# A nanobody against a wheat Hsp70: filling a greasy groove between charges

The target is heat shock protein 70 from durum wheat, possibly just one domain of it. Hsp70s are chaperones that help other proteins fold. The site is mostly helical, and it poses a mixed problem: apolar and aromatic side chains offer a surface to bury, but acidic and basic residues sit among them. A binder must cover the greasy part without leaving its own charges in bad company.

The binder is a nanobody. Everything said here about structure or binding, contacts and outcomes alike, is a computed prediction; none of it has been measured.

Target sequence: MVQEAEEFAEDRKVRDKVDARNKLEACIYSAQPTANGELGDKMDDGDREKVREAAREAIDWLEANPEADKDDYVEKLKQLEDVCSPAFATAYGNSGGGHDDDAEEDNDQDEL

Starting nanobody: EVQLVESGGGLVQAGGSLRLSCVASGITLSDLDVAWYRQPPGNERDWVATIIFSTPVYADSVKGRFTVSRDNAKNTLYLQMNSLEPEDTATYYCWDAPNDIWGQGTLVTVSS

Numbering runs sequentially along each chain. On the target, C27, A31, L77, L80, C84, F88, A89 and Y92 supply most of the apolar surface, while K23, E38, K78 and E81 supply charge. In the starting nanobody, F53 in CDR2 met the target's C27, E81 and C84, and I52 lay along S85, F88, A89 and Y92. From CDR3, W95 reached E38, L39 and Y92.

## T to R at position 50, P to T at position 98

The first design changed CDR2 and CDR3 together. T50 had rested on the target's Y92, and P98 on its S30 and P33. Per the model, this pair of substitutions probably impairs recognition of the target, so the starting nanobody remained the incumbent. R50 moved to the target's L39 and T98 to its A26, in a different overall pose. With the whole binder moved, the contacts cannot say which substitution did the harm.

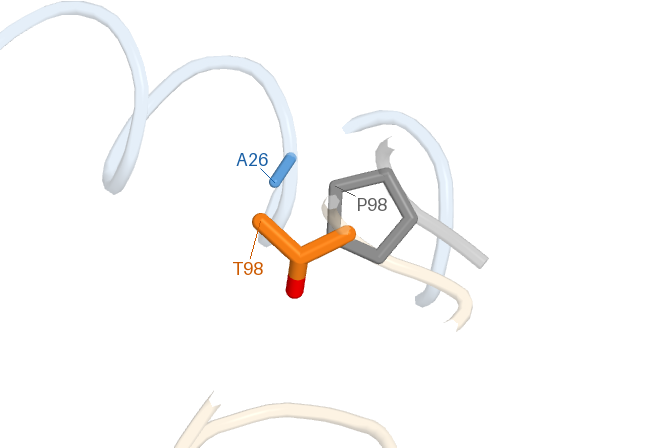
P to T at position 98, with the old side chain in gray, the new one in orange and the target's A26 in blue. Here and below, any dashes link polar atoms that lie close in one sampled model; a bond that most other predictions lack is treated as absent in the text.

## T to K at position 55, P to K at position 56

Both residues lie in CDR2, and neither had a steady contact with the target. It seems that the two lysines, placed in the incumbent, are favorable to binding; the model preferred this design, and both were carried forward. Yet K55 only grazed the target's E81 and S85, and K56 found no lasting partner. The pose shifted, bringing the binder's L32 against C27 and S30, while Y37 lost its hydrogen bond to S95, W95 left E38 and P98 left P33. The direct contacts explain little; better burial of L32 may have helped.

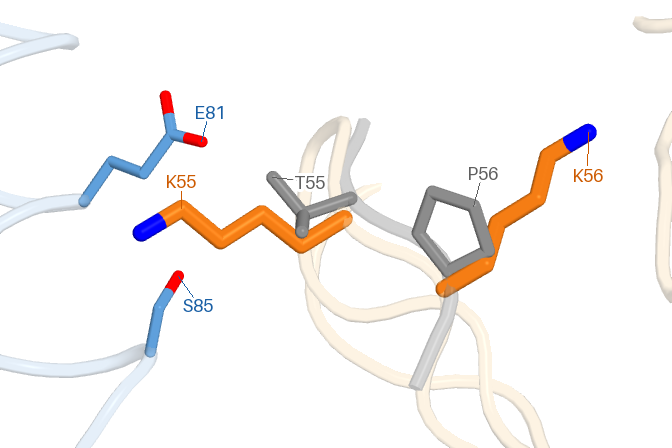
T to K at position 55 and P to K at position 56, near the target's E81 and S85.

## D to G at position 33, F to S at position 53

D33, in CDR1, packed against the target's F88 and Y92 and hydrogen-bonded to Y92. F53 was buried among C27, L77, L80, E81 and C84. Introduce both substitutions and what you get is, by prediction, a steep decline in binding. The incumbent stood. The model could no longer place the binder with confidence, so there are no new contacts to read. Serine is too small and polar to replace a phenylalanine in an apolar pocket, which is a likely cause, though the glycine may share the blame.

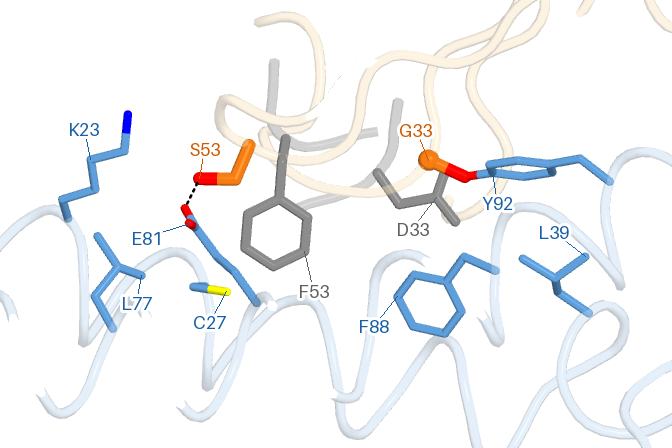
D to G at position 33 and F to S at position 53, with target residues including C27, L77, E81, F88 and Y92.

## D to L at position 31, V to I at position 57

D31, in CDR1, lay against the target's K23, and V57, in CDR2, just brushed A89. The variant with both substitutions binds the target better, probably, and it became the incumbent. L31 stayed against K23, while I57 now covered A89, Y92 and A103, and W95 regained E38. The larger apolar side chain at position 57 plausibly contributed, but the leucine was never tested apart from it.

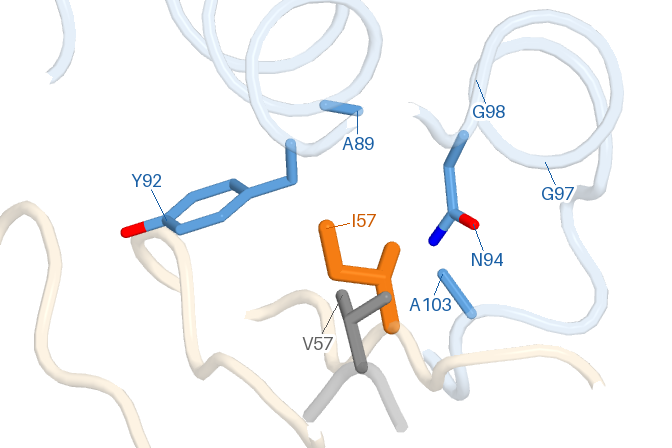
V to I at position 57, with target residues including A89, Y92 and A103.

## A to S at position 35, S to R at position 54, K to G at position 55

A35 packed against the target's Y92. S54 hydrogen-bonded to E81, through its backbone among other contacts, and K55 skimmed E81, S85, A103 and E104. Per the model, the three substitutions together probably leave recognition of the target intact, and the incumbent was kept. S35 made a hydrogen bond to Y92. R54 kept the backbone hydrogen bond, added a salt bridge with E81 and touched L112, but came near the like-charged K78. G55 merely grazed E81, and Y37 lost Y92. The new salt bridge may have been offset by these costs.

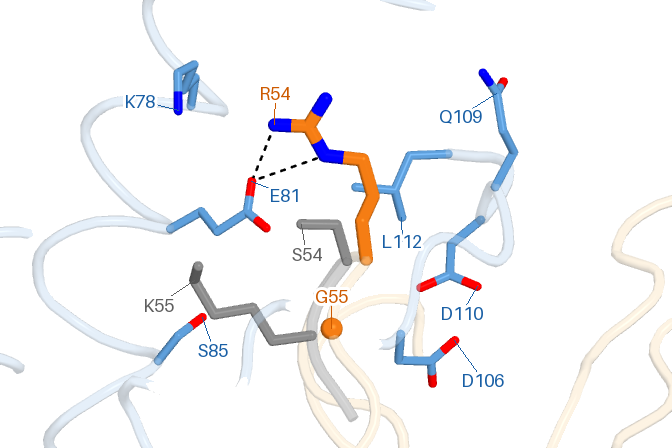
S to R at position 54 and K to G at position 55, with target residues including K78, E81, S85 and L112.

## D to N at position 33, N to L at position 99

D33 still held the target's F88 and Y92, with a hydrogen bond to Y92; N99, in CDR3, had no steady contact. It seems that this pair, placed in the incumbent, is inconsequential for predicted binding, and it was not adopted. N33 kept the hydrogen bond to Y92 but lost F88, and L99 still touched nothing lasting. L32 gave up A31 and F88 for A26. Asparagine is close to aspartate in size and also polar, which may be why so little changed.

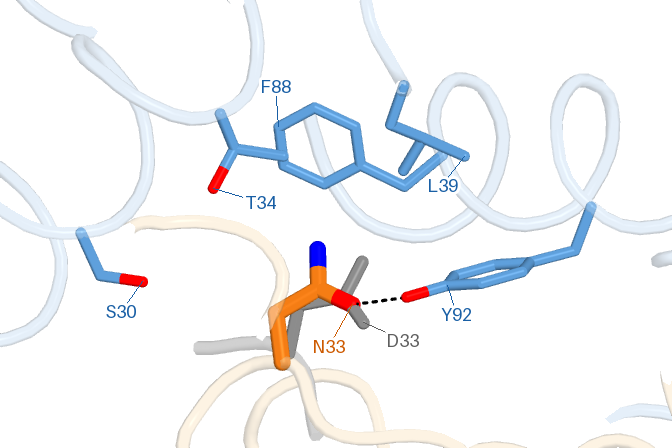
D to N at position 33, with target residues including F88 and Y92.

## P to T at position 98, D to E at position 100

Here P98 rested on the target's S30, and D100 sat near E38, a residue of the same charge. The variant with both substitutions binds the target much worse, probably, so the incumbent held. The local contacts look richer: T98 added a hydrogen bond to T34, and the E100 side chain bonded to the backbone of E38. But E100 kept its negative charge beside E38, and elsewhere L32 lost A31 and F88, and F53 lost L77. That lost apolar contact probably outweighed the new polar bonds.

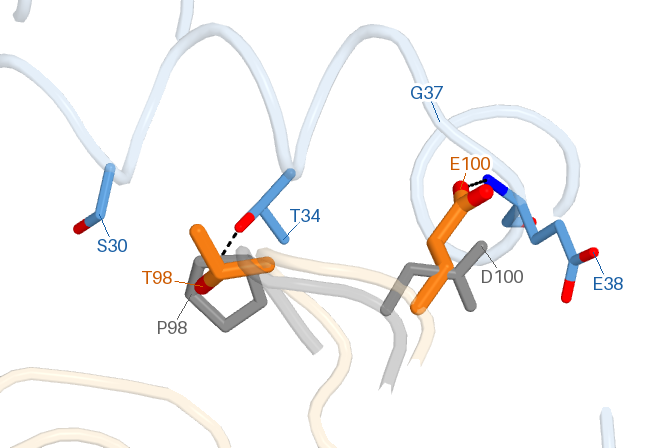
P to T at position 98 and D to E at position 100, near the target's S30, T34 and E38.

## S to Y at position 54, P to H at position 98

S54 was hydrogen-bonded to the target's E81, and P98 lay on S30. Introduce the tyrosine and histidine and what you get is a large predicted decline in binding; neither was kept. Y54 settled over K23, C27 and L77, and H98 moved to P33. The hydrogen bonds to E81 were gone, L31 left K23, and L32 again lost A31 and F88. The bulky tyrosine may have taken space the neighboring loops needed, though the histidine cannot be excluded.

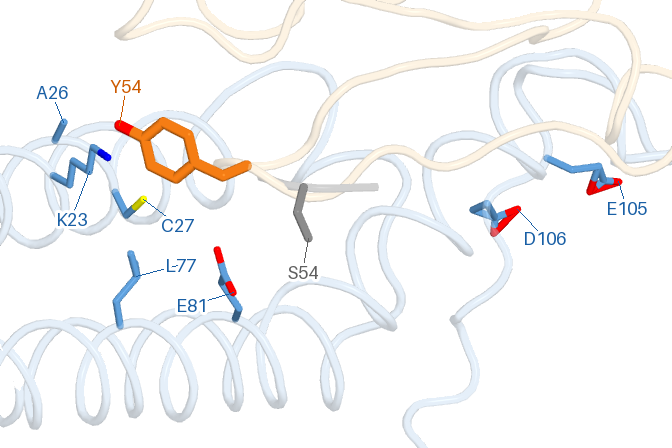
S to Y at position 54, with target residues including K23, C27, L77 and E81.

## A to Y at position 35, Y to N at position 58

A35 packed against the target's Y92, while Y58, in CDR2, only skimmed E104. Per the model, the two substitutions probably impair recognition of the target, and severely. The incumbent stayed, and no reliable pose emerged. Tyrosine is far larger than alanine, so crowding at position 35 is a reasonable suspicion.

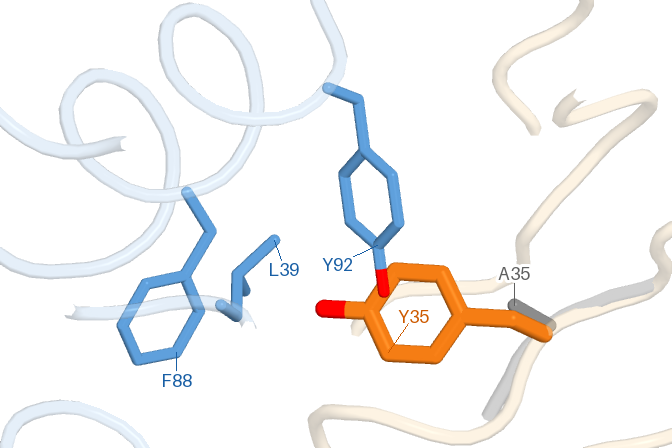
A to Y at position 35, the variant laid onto the earlier design's pose, with the target's L39, F88 and Y92.

## D to L at position 33, D to G at position 100

D33 touched the target's F88 and Y92, with its hydrogen bond to Y92, and D100 remained close to the like-charged E38. It seems that these substitutions, placed in the incumbent, are favorable to binding; the model put the design ahead, and both were carried forward. L33 packed against F88 alone, G100 made no steady contact, and Y37 lost Y92. An apolar partner for F88 and relief of repulsion at E38 are both plausible reasons, and the pair does not separate them.

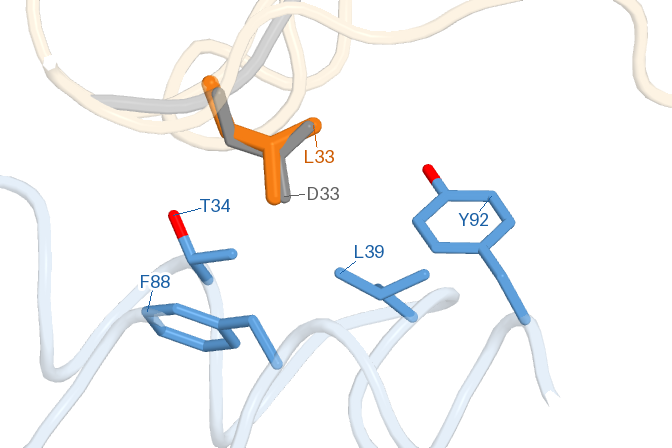
D to L at position 33, with target residues including F88 and Y92.

## L to N at position 33, K to P at position 56

L33 now lay on the target's F88, and K56 had acquired a salt bridge with D106. The variant with both replaced binds the target much worse, probably, and the incumbent was retained. N33 turned to Y92, with a hydrogen bond, and P56 touched nothing lasting. The design thus lost an apolar contact and a salt bridge at once, and either loss could matter.

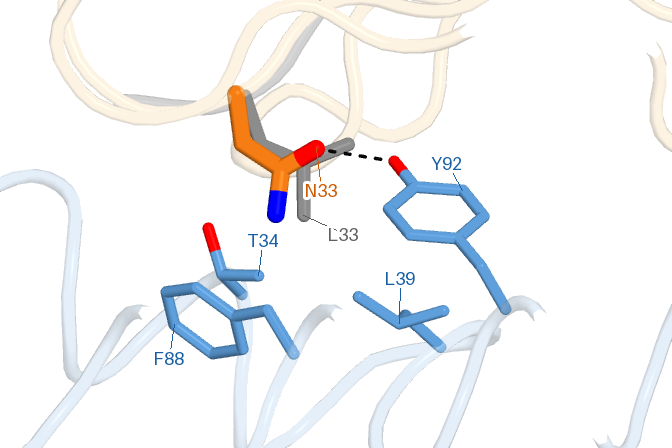
L to N at position 33, with target residues including F88 and Y92.

## L to S at position 32, A to I at position 35

L32, in CDR1, was nestled among the target's C27, S30, A31, T34 and F88; A35 only brushed Y92. Introduce serine and isoleucine here and what you get is a sharp predicted decline in binding, leaving the incumbent in place. The model gave no trustworthy pose. Serine offers little apolar surface to this pocket, though the bulkier isoleucine may also have disturbed the fit.

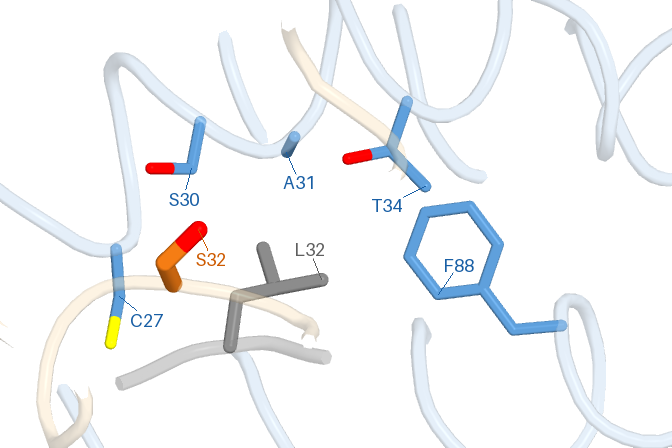
L to S at position 32, the variant laid onto the earlier design's pose, with the target's C27, S30, A31, T34 and F88.

## F to E at position 53, Y to D at position 58

F53 filled the pocket formed by the target's C27, L77, L80, E81 and C84, while Y58 had no steady contact. Per the model, these substitutions probably impair recognition of the target by a wide margin, and they were dropped. Again the binder could not be placed with confidence. A negative charge in an apolar pocket, next to E81, is the likeliest problem.

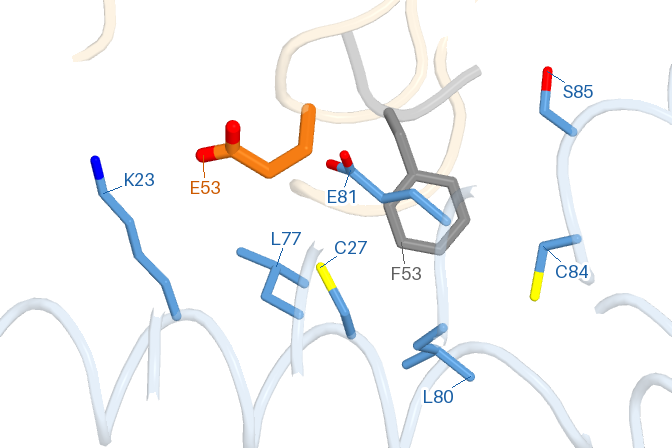
F to E at position 53, with target residues including C27, L77, L80, E81 and C84.

## L to T at position 32, L to R at position 33

L32 still held its pocket of C27, S30, A31, T34 and F88 on the target, and L33 still lay on F88. It seems that changing both, in the incumbent, is strongly unfavorable to binding, and the incumbent survived. No dependable pose was predicted. Two neighboring apolar side chains had given way to a polar one and a charged one, which probably suits this surface poorly.

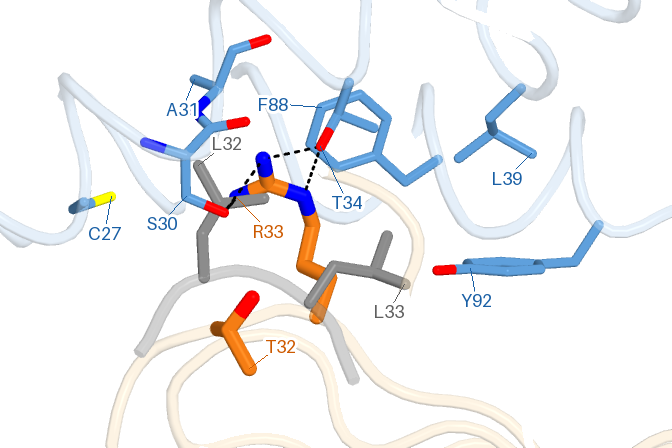
L to T at position 32 and L to R at position 33, with target residues including C27, A31, T34, F88 and Y92.

## T to V at position 50, S to R at position 54, K to T at position 55

T50 packed against and hydrogen-bonded to the target's Y92, S54 was hydrogen-bonded to E81, and K55 grazed E81 and H99. The variant with all three substitutions binds the target better, probably, and it became the incumbent. V50 stayed on Y92 without the hydrogen bond, R54 formed a salt bridge with E81, T55 just brushed S85, and L31 gained C27. The opposite charges of R54 and E81 may have helped, but the three changes were not tested apart.

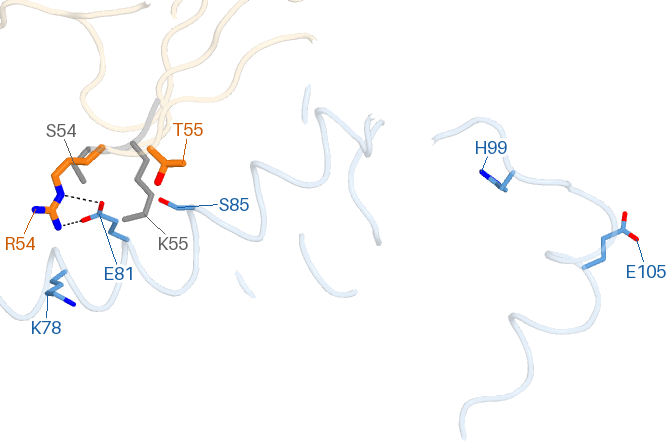
S to R at position 54 and K to T at position 55, with target residues including K78, E81 and S85.

## L to P at position 33, P to V at position 98

L33 rested on the target's F88, and P98 on S30. Introduce both substitutions and what you get is, by prediction, a severe loss of binding. The incumbent was unchanged, and the model settled on no credible pose. Proline restricts the backbone and may have distorted CDR1, though the change at position 98 could have contributed.

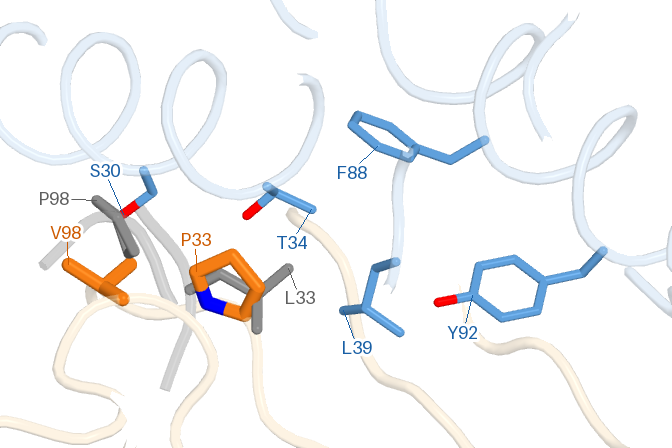
L to P at position 33 and P to V at position 98, with target residues including S30, T34, F88 and Y92.

## The best design

The best design overall was therefore the one that introduced V50, R54 and T55. It also carried L31, L33, K56, I57 and G100 from earlier steps, while position 55 had returned to its original threonine. It is predicted to bind far better than the starting nanobody, with a confidently modelled interface.

Final nanobody: EVQLVESGGGLVQAGGSLRLSCVASGITLSLLLVAWYRQPPGNERDWVAVIIFRTKIYADSVKGRFTVSRDNAKNTLYLQMNSLEPEDTATYYCWDAPNGIWGQGTLVTVSS

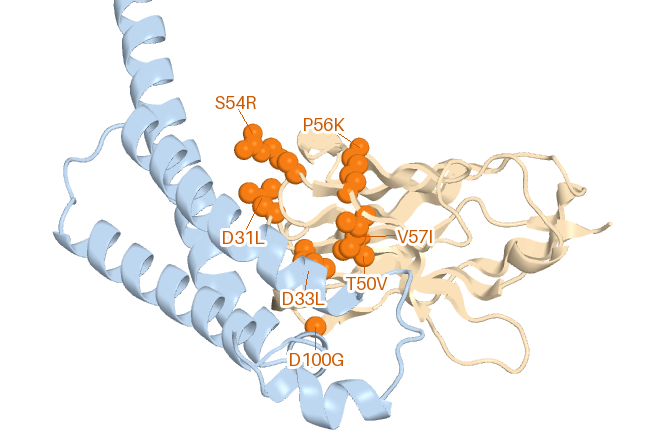
The whole final complex, with the target in pale blue, the binder in pale orange and the side chains that differ from the start as orange spheres.

## What this target wants from a binder

The predictions favor an apolar core. F53 fills the pocket around the target's C27, L80, E81 and C84, and L32 fits among C27, S30, A31, T34 and F88. Every polar or charged replacement at either position came in a design predicted to be far worse, though always with a partner change. At position 33, leucine against F88 appeared in an improved design. Asparagine was tolerated in place of aspartate, but not in place of leucine when K56 was lost too.

Around that core, I57 and V50 offer modest apolar contact with Y92, and R54 suits E81, although arginine at position 54 was neutral in one combination and part of a gain in another. Position 55 accepted several residues. Position 35 seems to need a small side chain: serine was tolerated, while tyrosine and isoleucine appeared only in failures.

The predictions advise against polar or charged groups in the apolar pockets and against acidic residues facing E38. They also favor leaving P98 alone, since threonine, histidine and valine there all fell in losing designs, though never as the only change.